Designing a nanobody against a Cognatishimia NUDIX hydrolase

An aspartate sits in a loop just ahead of a short helix in the target, a NUDIX hydrolase from an unclassified Cognatishimia. That loop and a nearby strand formed the site for a single-domain antibody (VHH) of 113 residues. All structures and binding outcomes described here were computed, and none was measured.

Target sequence, possibly one domain of the enzyme: MSVGPTPGAIAMLLHAGQFLLVKRGKDPGRGLWGFPGGHVEPGETATQAALRELTEETGVHAKALGVLTELTVKLHDSDGRVTHNYRIKAIACVYQSGTPVAADDAAAAEWVRSEDLLHGTRPLHPDVIAVARLRLEQDWG

Starting binder: EVQLVESGGGVVQPGGSLRLSCVASRISIRDSAMAWYRQTPGNQRDWLATIGVLGGTNYADSVKGRFTVSRDNAKNTVYLQMNSLRPEDTALYYCRDEYGLYWGQGTLVTVSS

Predicted starting complex, target first:
Amino acid sequence: MSVGPTPGAIAMLLHAGQFLLVKRGKDPGRGLWGFPGGHVEPGETATQAALRELTEETGVHAKALGVLTELTVKLHDSDGRVTHNYRIKAIACVYQSGTPVAADDAAAAEWVRSEDLLHGTRPLHPDVIAVARLRLEQDWG
Amino acid sequence: EVQLVESGGGVVQPGGSLRLSCVASRISIRDSAMAWYRQTPGNQRDWLATIGVLGGTNYADSVKGRFTVSRDNAKNTVYLQMNSLRPEDTALYYCRDEYGLYWGQGTLVTVSS
């Protein structure tokens, strides 16, 4: 029996050549850096969830530009059973206001230059660099 | 029981190349982030490279530019191409599902003159 998909959303906020990243404060992935985000709550769209999580985790406000991509990520136990099944929409965002202050479940929040994200040694969630490249390669205006 | 089987290790001279393979059984790696680690005696396993479900890669500074991780989901296999090998690359090499709870047996790489 497979675990049904859990819908999630992340906010891909690029501003002045910098991505807004948060350090995860809880498991799974405690201590890894990635885009603000979380579960899509009942009655929410993925876009609404991404913007809500961005503000809750960082205090920053943004507008959504559209869905950049969708990921499926599954985790398995040693018997091969699916223990986690995430379906995540990545939402391209544009900055409106606020200075990042880590809040809610985030341990830290920082603007990170795209070059440092792509080529640095910051411990990142898987595919963070791939999603960042997609954001940079597409003309979102 | 899930198995990750590493192969392709061996003895090589400094400056040489090796291609490691990791074949998974009883899971599909298609929707999993996969990683390579290495370990020398008496030390913790060191992360080397990760390849995500979108094919995005991330490397430790010690191997960036010399090692390349890739995946072939149809063969349920992850690869590590190792170029410009150095004596300090001598280690037991492991693959894993990045957030998984299990390790393979590893494949030994020895770089010696």

Numbering runs sequentially along each chain and follows no antibody scheme. In the starting model, the binder's CDR2 backbone hydrogen-bonded to the aspartate, target D127. CDR1 lay along the target's strand, where binder D31 formed a salt bridge with K74, and CDR3 touched target L75, H125, D77 and S78. Each trial made one or more swaps in the working design, meaning the best binder up to that point.

Trial 1. Three swaps were made together: I to L at position 27 and S to Y at position 32, both in CDR1, and Y to P at position 99 in CDR3. Predicted binding was worse than that of the working design. Binder I27 had rested against target H76 and G80, S32 had hydrogen-bonded to the backbone of K74, and Y99 had touched L75 and bonded to H125. Proline can supply neither the reach nor the hydroxyl of tyrosine, but the variant had no reliable placement on the target, and no single swap could be blamed. None was kept.

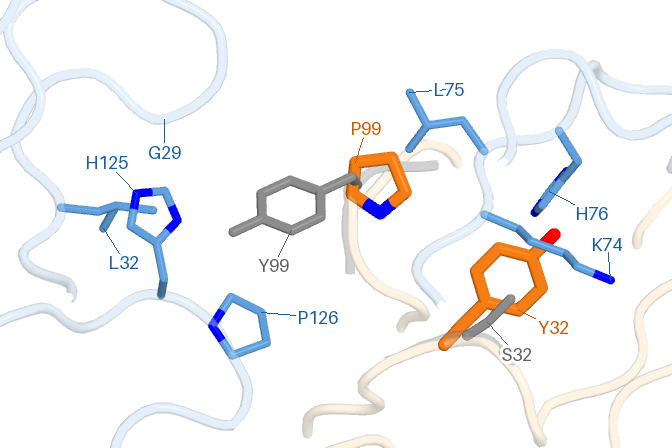
Y to P at position 99 and S to Y at position 32 near target K74, L75, H76 and H125, with old side chains in gray, new ones in orange and target residues in blue. Throughout, dashed lines are the polar contacts of just the one model drawn; only those that persist from model to model count as bonds in the text.

Trial 2. The swaps were S to D at position 32 in CDR1, G to N at position 56 in CDR2 and E to K at position 98 in CDR3. Together they reduced predicted binding. Binder S32 had bonded to the target's strand, G56 had only grazed D127 and A130, and E98 had had no stable partner. The variant could not be positioned with confidence, so the effects of the altered charges and added bulk could not be separated. The starting binder remained the working design.

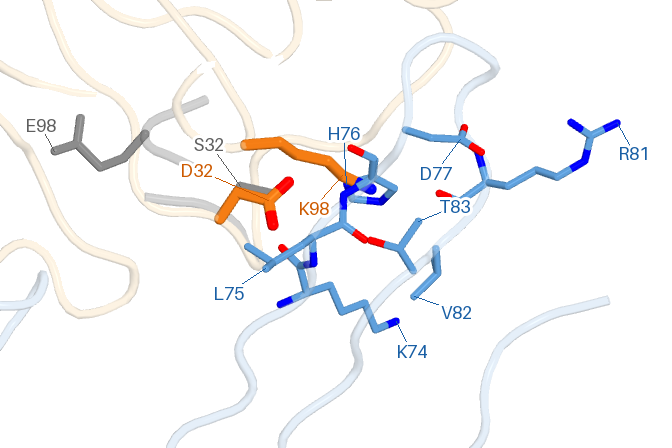
E to K at position 98 and S to D at position 32, with target K74 to D77 and R81 to T83.

Trial 3. When S to Y at position 32 was introduced alone, the complex was predicted to be tighter. Serine had offered a hydrogen bond to the backbone of target K74, whereas tyrosine lay against K74, L75 and H76. Binder V2 and D97 also gained contact with H76, and K64 with H119, although D31 lost its backbone bond to K74. A broad aromatic ring probably covered this stretch of strand well enough to outweigh the lost bonds. Y32 was carried forward, and its success suggested that trial 1 had suffered from one or both of its other swaps.

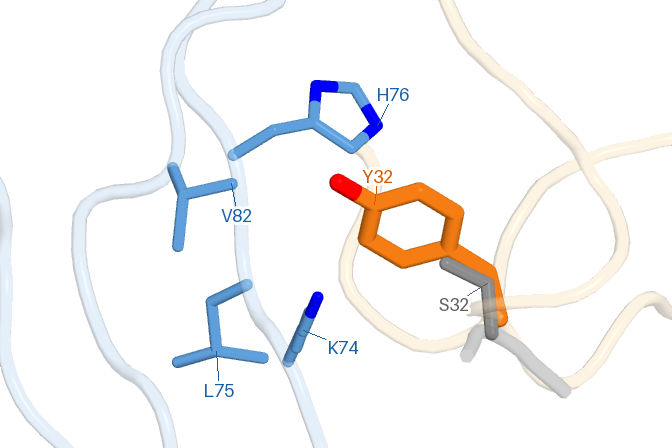
S to Y at position 32 beside target K74, L75, H76 and V82.

Trial 4. After Y to Q at position 32, predicted binding was far worse than that of the working design. The tyrosine's contacts with target K74, L75 and H76 gave way to an uncertain binding arrangement. Glutamine is fairly long, but it is flexible and polar, and it probably could not replace the flat face of the ring. Y32 stayed.

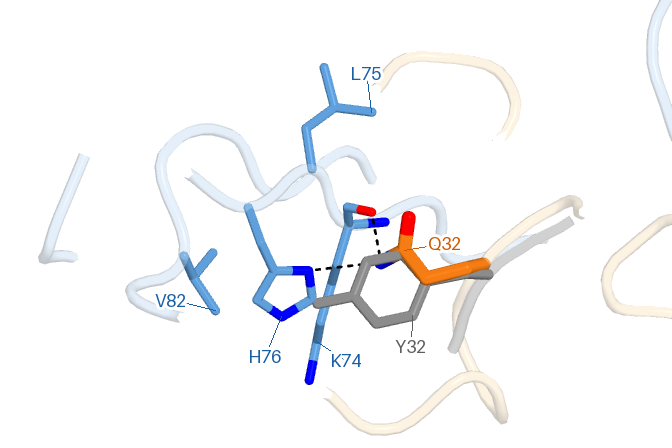
Y to Q at position 32 beside target K74, L75, H76 and V82.

Trial 5. Y to H at position 32 was combined with two CDR2 swaps, L to E at position 54 and N to V at position 58. The set sharply reduced predicted binding. Binder Y32 had covered the strand, L54 had touched target L71 and D127 while its backbone bonded to D127, and N58 had rested on L124 and I129. No dependable model of the complex emerged. Repulsion between the new glutamate and D127 was one plausible cause, though the other swaps may have mattered as much. All three were dropped.

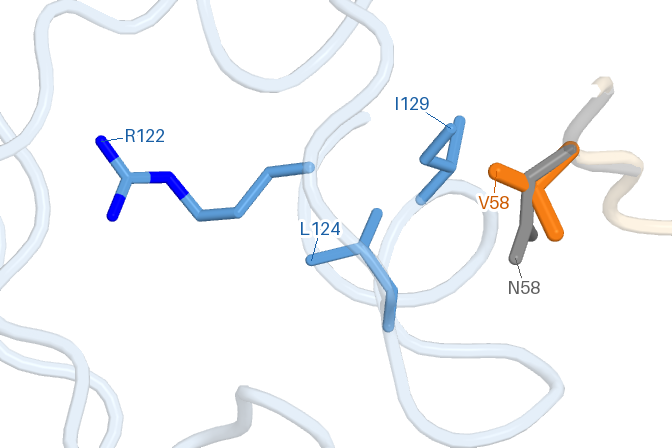
N to V at position 58 near target R122, L124 and I129.

Trial 6. When G to S at position 56 was introduced in CDR2, the modelled complex was much tighter. Glycine had bonded to target D127 through its backbone alone. Serine kept that bond, added hydrogen bonds to the side chain and backbone of D127, and nestled against I129 and A130 in the helix. Binder L54 also reached A130, while N58 lost contact with L124 and K64 with H119. A small hydroxyl-bearing side chain seemed well suited to engaging the carboxylate without crowding the helix. S56 joined the working design.

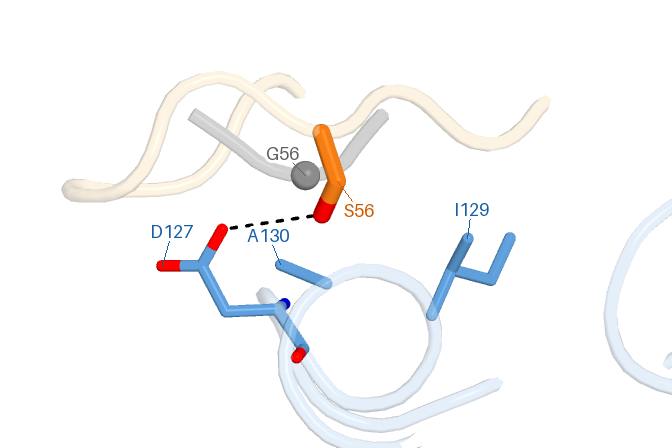
G to S at position 56 beside target D127, I129 and A130.

Trial 7. With N to I at position 58, binding was predicted to be far worse than that of the working design. By this stage the binder's asparagine was hydrogen-bonding to the backbone of target R122. Isoleucine has no polar side-chain group to make that bond, which may explain why the variant found no convincing position on the target. N58 was retained.

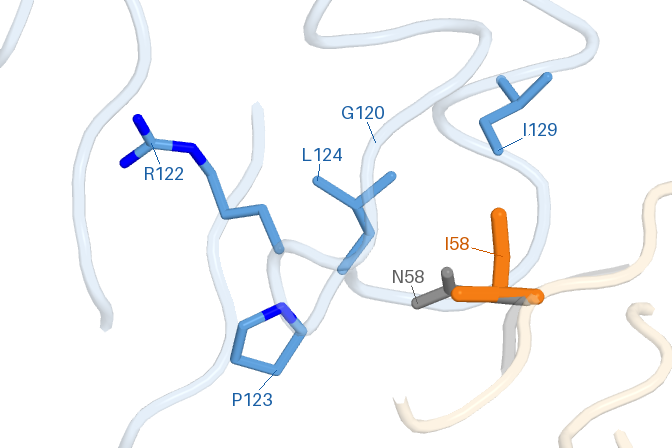
N to I at position 58 near target R122, P123, L124 and I129.

Trial 8. Each CDR received a swap: R to S at position 30, V to T at position 53 and E to P at position 98. In combination they boosted predicted binding. Position 30 had no lasting target contact before or after, and T53 kept the backbone bond that V53 had made to target D127. E98 had by now come to rest against target P126, whereas P98 only brushed P126 and L32. Elsewhere, binder W47 gained contact with P123, N58 with L124 and Y99 with H125, while D97 lost its bond to H76. The swapped residues' own contacts did not explain the gain, and none could be credited individually. All three were carried forward.

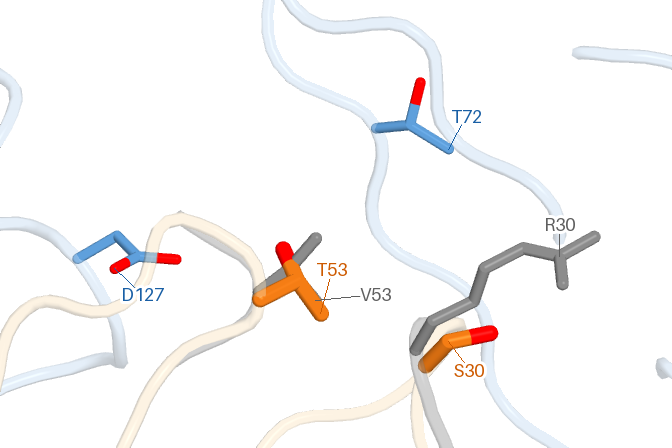
V to T at position 53 and R to S at position 30, with target T72 and D127.

Trial 9. When Y to S at position 32, L to Y at position 54 and S to E at position 56 were introduced together, the predicted complex was much weaker. The set removed the ring lying on target K74 to H76 and altered two residues that had touched D127 and A130. It also replaced a hydrogen-bond donor beside D127 with a negative charge. Any of these could have contributed, and the variant's placement was too uncertain to say which. The working design was unchanged.

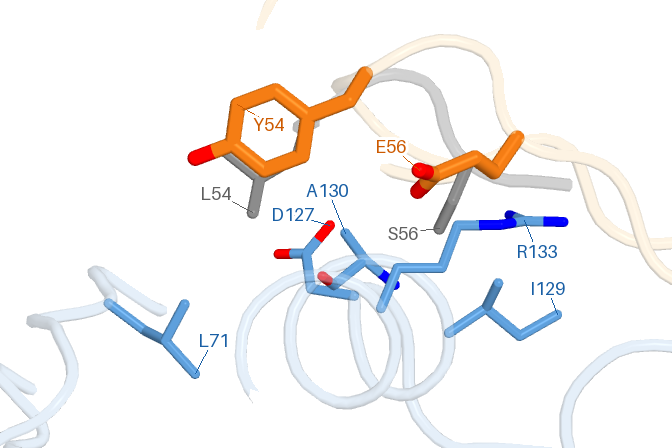
S to E at position 56 and L to Y at position 54 near target L71, D127, I129 and A130.

Trial 10. Predicted binding after S to T at position 56 was worse than that of the working design. Threonine still bonded to target D127 through its side chain and pressed against D127 and I129, but the position lost its backbone bond to D127 and its contact with A130. Binder L54 also left A130, although Y99 gained contact with target L32. The extra methyl group probably nudged CDR2 out of its close fit. S56 stayed.

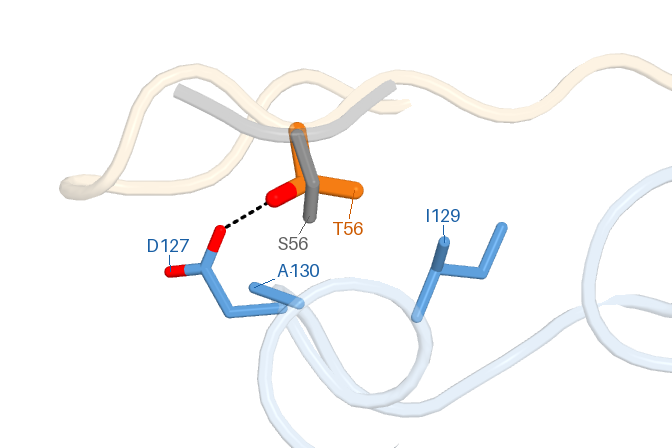
S to T at position 56 beside target D127, I129 and A130.

Trial 11. In the same binder, S to L at position 56 greatly reduced predicted binding. Leucine touched target A130 but made none of serine's hydrogen bonds to D127. The disturbance spread, as binder L54 lost both its backbone bond to D127 and its contact with A130, and T50 parted from P126. A larger, nonpolar side chain apparently displaced the loop as well as removing the hydroxyl. The swap was discarded.

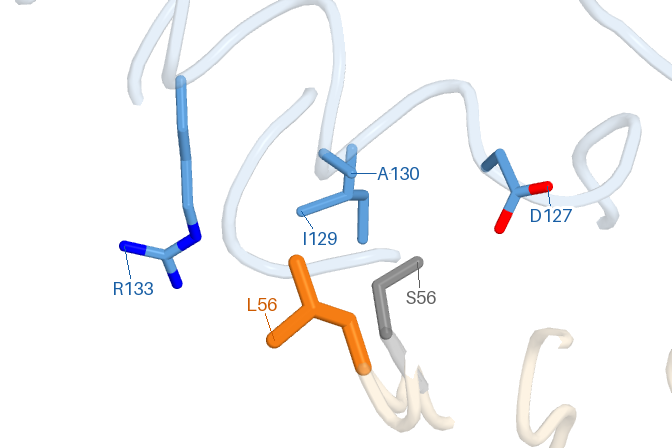
S to L at position 56 beside target D127, I129, A130 and R133.

Trial 12. When T to Y at position 50, N to S at position 58 and Y to F at position 99 were introduced, the complex was predicted to be far weaker. Binder T50 had rested on target P126, and N58 had bonded to the R122 backbone and touched L124. Y99 had lain among P28, G29, V73, L75, H125 and P126, with a hydrogen bond to H125. Added bulk at 50, shorter reach at 58 and the missing hydroxyl at 99 were all possible causes, which the poorly defined complex left unresolved. None of the swaps was kept.

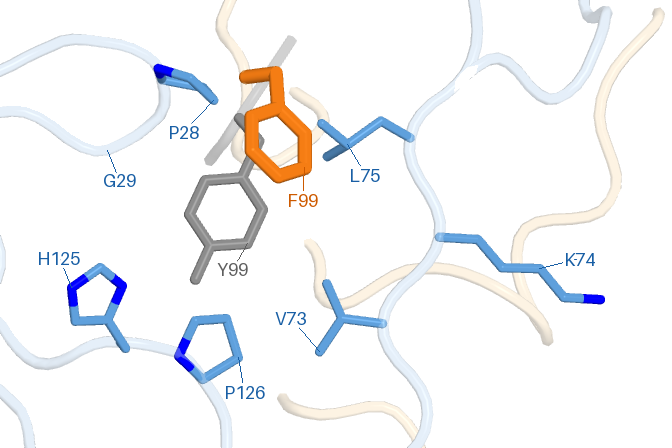
Y to F at position 99 among target P28, G29, V73, L75, H125 and P126.

Trial 13. After L to Y at position 54 alone, predicted binding was far worse than that of the working design. Leucine had fitted against target D127 and A130, with its backbone bonded to D127, whereas the tyrosine variant had no trustworthy placement. The ring may have been too large to let the CDR2 backbone approach the aspartate. This swap could by itself have accounted for the result of trial 9. L54 stayed.

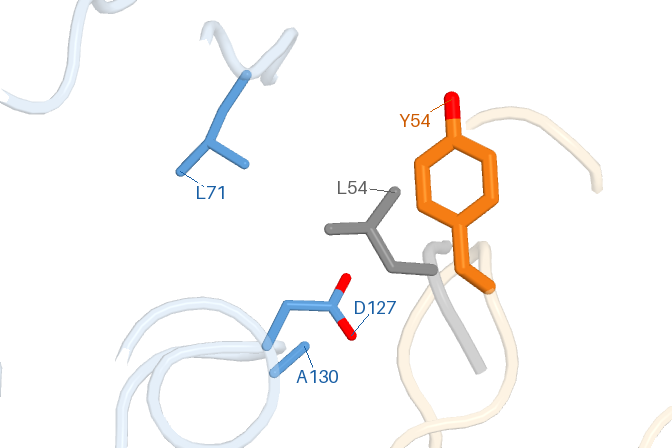
L to Y at position 54 near target L71, D127 and A130.

Trial 14. The swap of S to R at position 56 sharply reduced predicted binding. Serine's bonds to target D127 and its contact with A130 were replaced by no well-defined interface. Arginine might be expected to pair with an aspartate, but the results with threonine and leucine suggested that space here was limited, and its length probably outweighed any benefit of charge. S56 was retained.

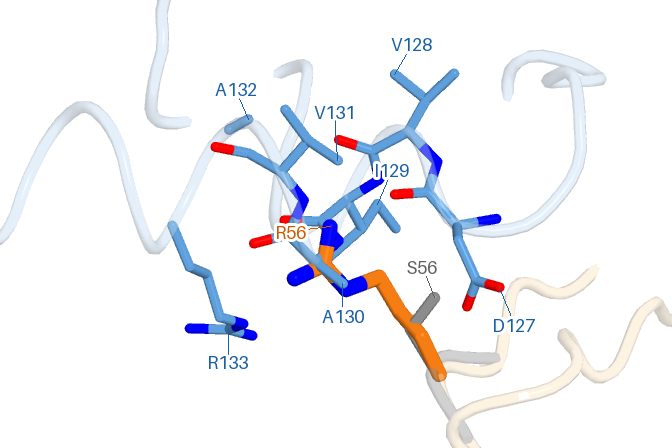
S to R at position 56 beside target D127 to R133.

Trial 15. When N to L at position 58 was introduced, the modelled complex was far weaker. Asparagine had bonded to the backbone of target R122 and touched L124, and the leucine variant could not be placed reliably. Leucine resembles asparagine in shape but lacks its amide, so this result, like that with isoleucine, pointed to a need for polar contact. N58 stayed.

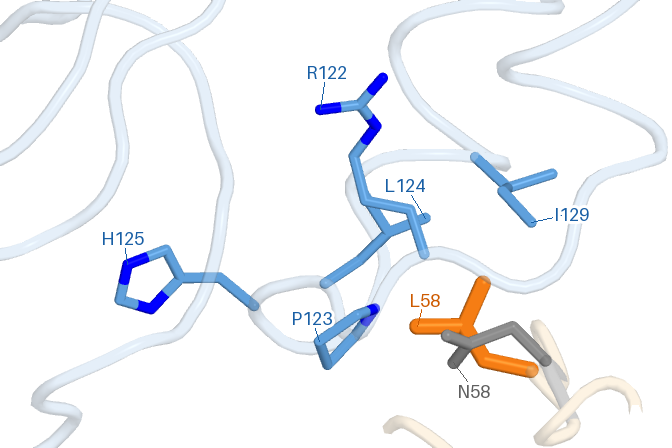
N to L at position 58 near target R122, P123, L124 and I129.

The best design overall was the one from trial 8. It carried S to Y at position 32, G to S at position 56, R to S at position 30, V to T at position 53 and E to P at position 98. Its predicted binding was far better than that of the starting binder, although confidence in the modelled interface was only moderate.

Final binder: EVQLVESGGGVVQPGGSLRLSCVASRISISDYAMAWYRQTPGNQRDWLATIGTLGSTNYADSVKGRFTVSRDNAKNTVYLQMNSLRPEDTALYYCRDPYGLYWGQGTLVTVSS

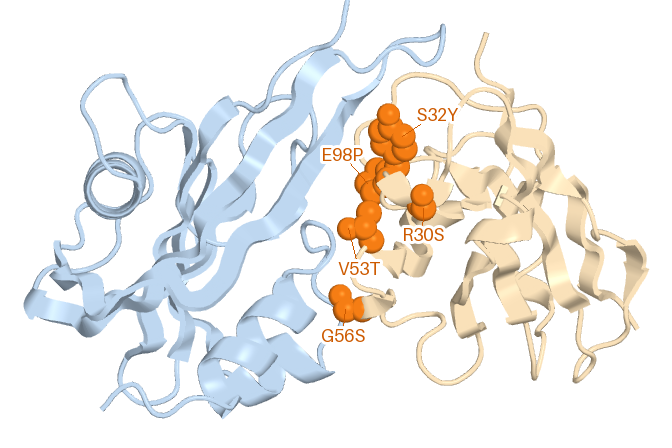
The whole final complex, with the target in pale blue, the binder in pale orange and the side chains that differ from the start as orange spheres.

The predictions favored a binder that held both the target's strand and its aspartate loop. On the strand, they favored an aromatic ring, tyrosine, at binder position 32 over K74 to H76, alongside the salt bridge from D31. At target D127, they favored a close approach by the CDR2 backbone at positions 53, 54 and 56, with leucine at 54 and a small hydrogen-bond donor, serine, at 56. Asparagine suited position 58, facing the R122 backbone. Binder Y99 made broad contact around target L75, H125 and P126, though it was never swapped alone. The predictions weighed against glutamine at 32, tyrosine at 54, any of the side chains larger than serine tried at 56, even a positively charged one, and branched nonpolar side chains at 58.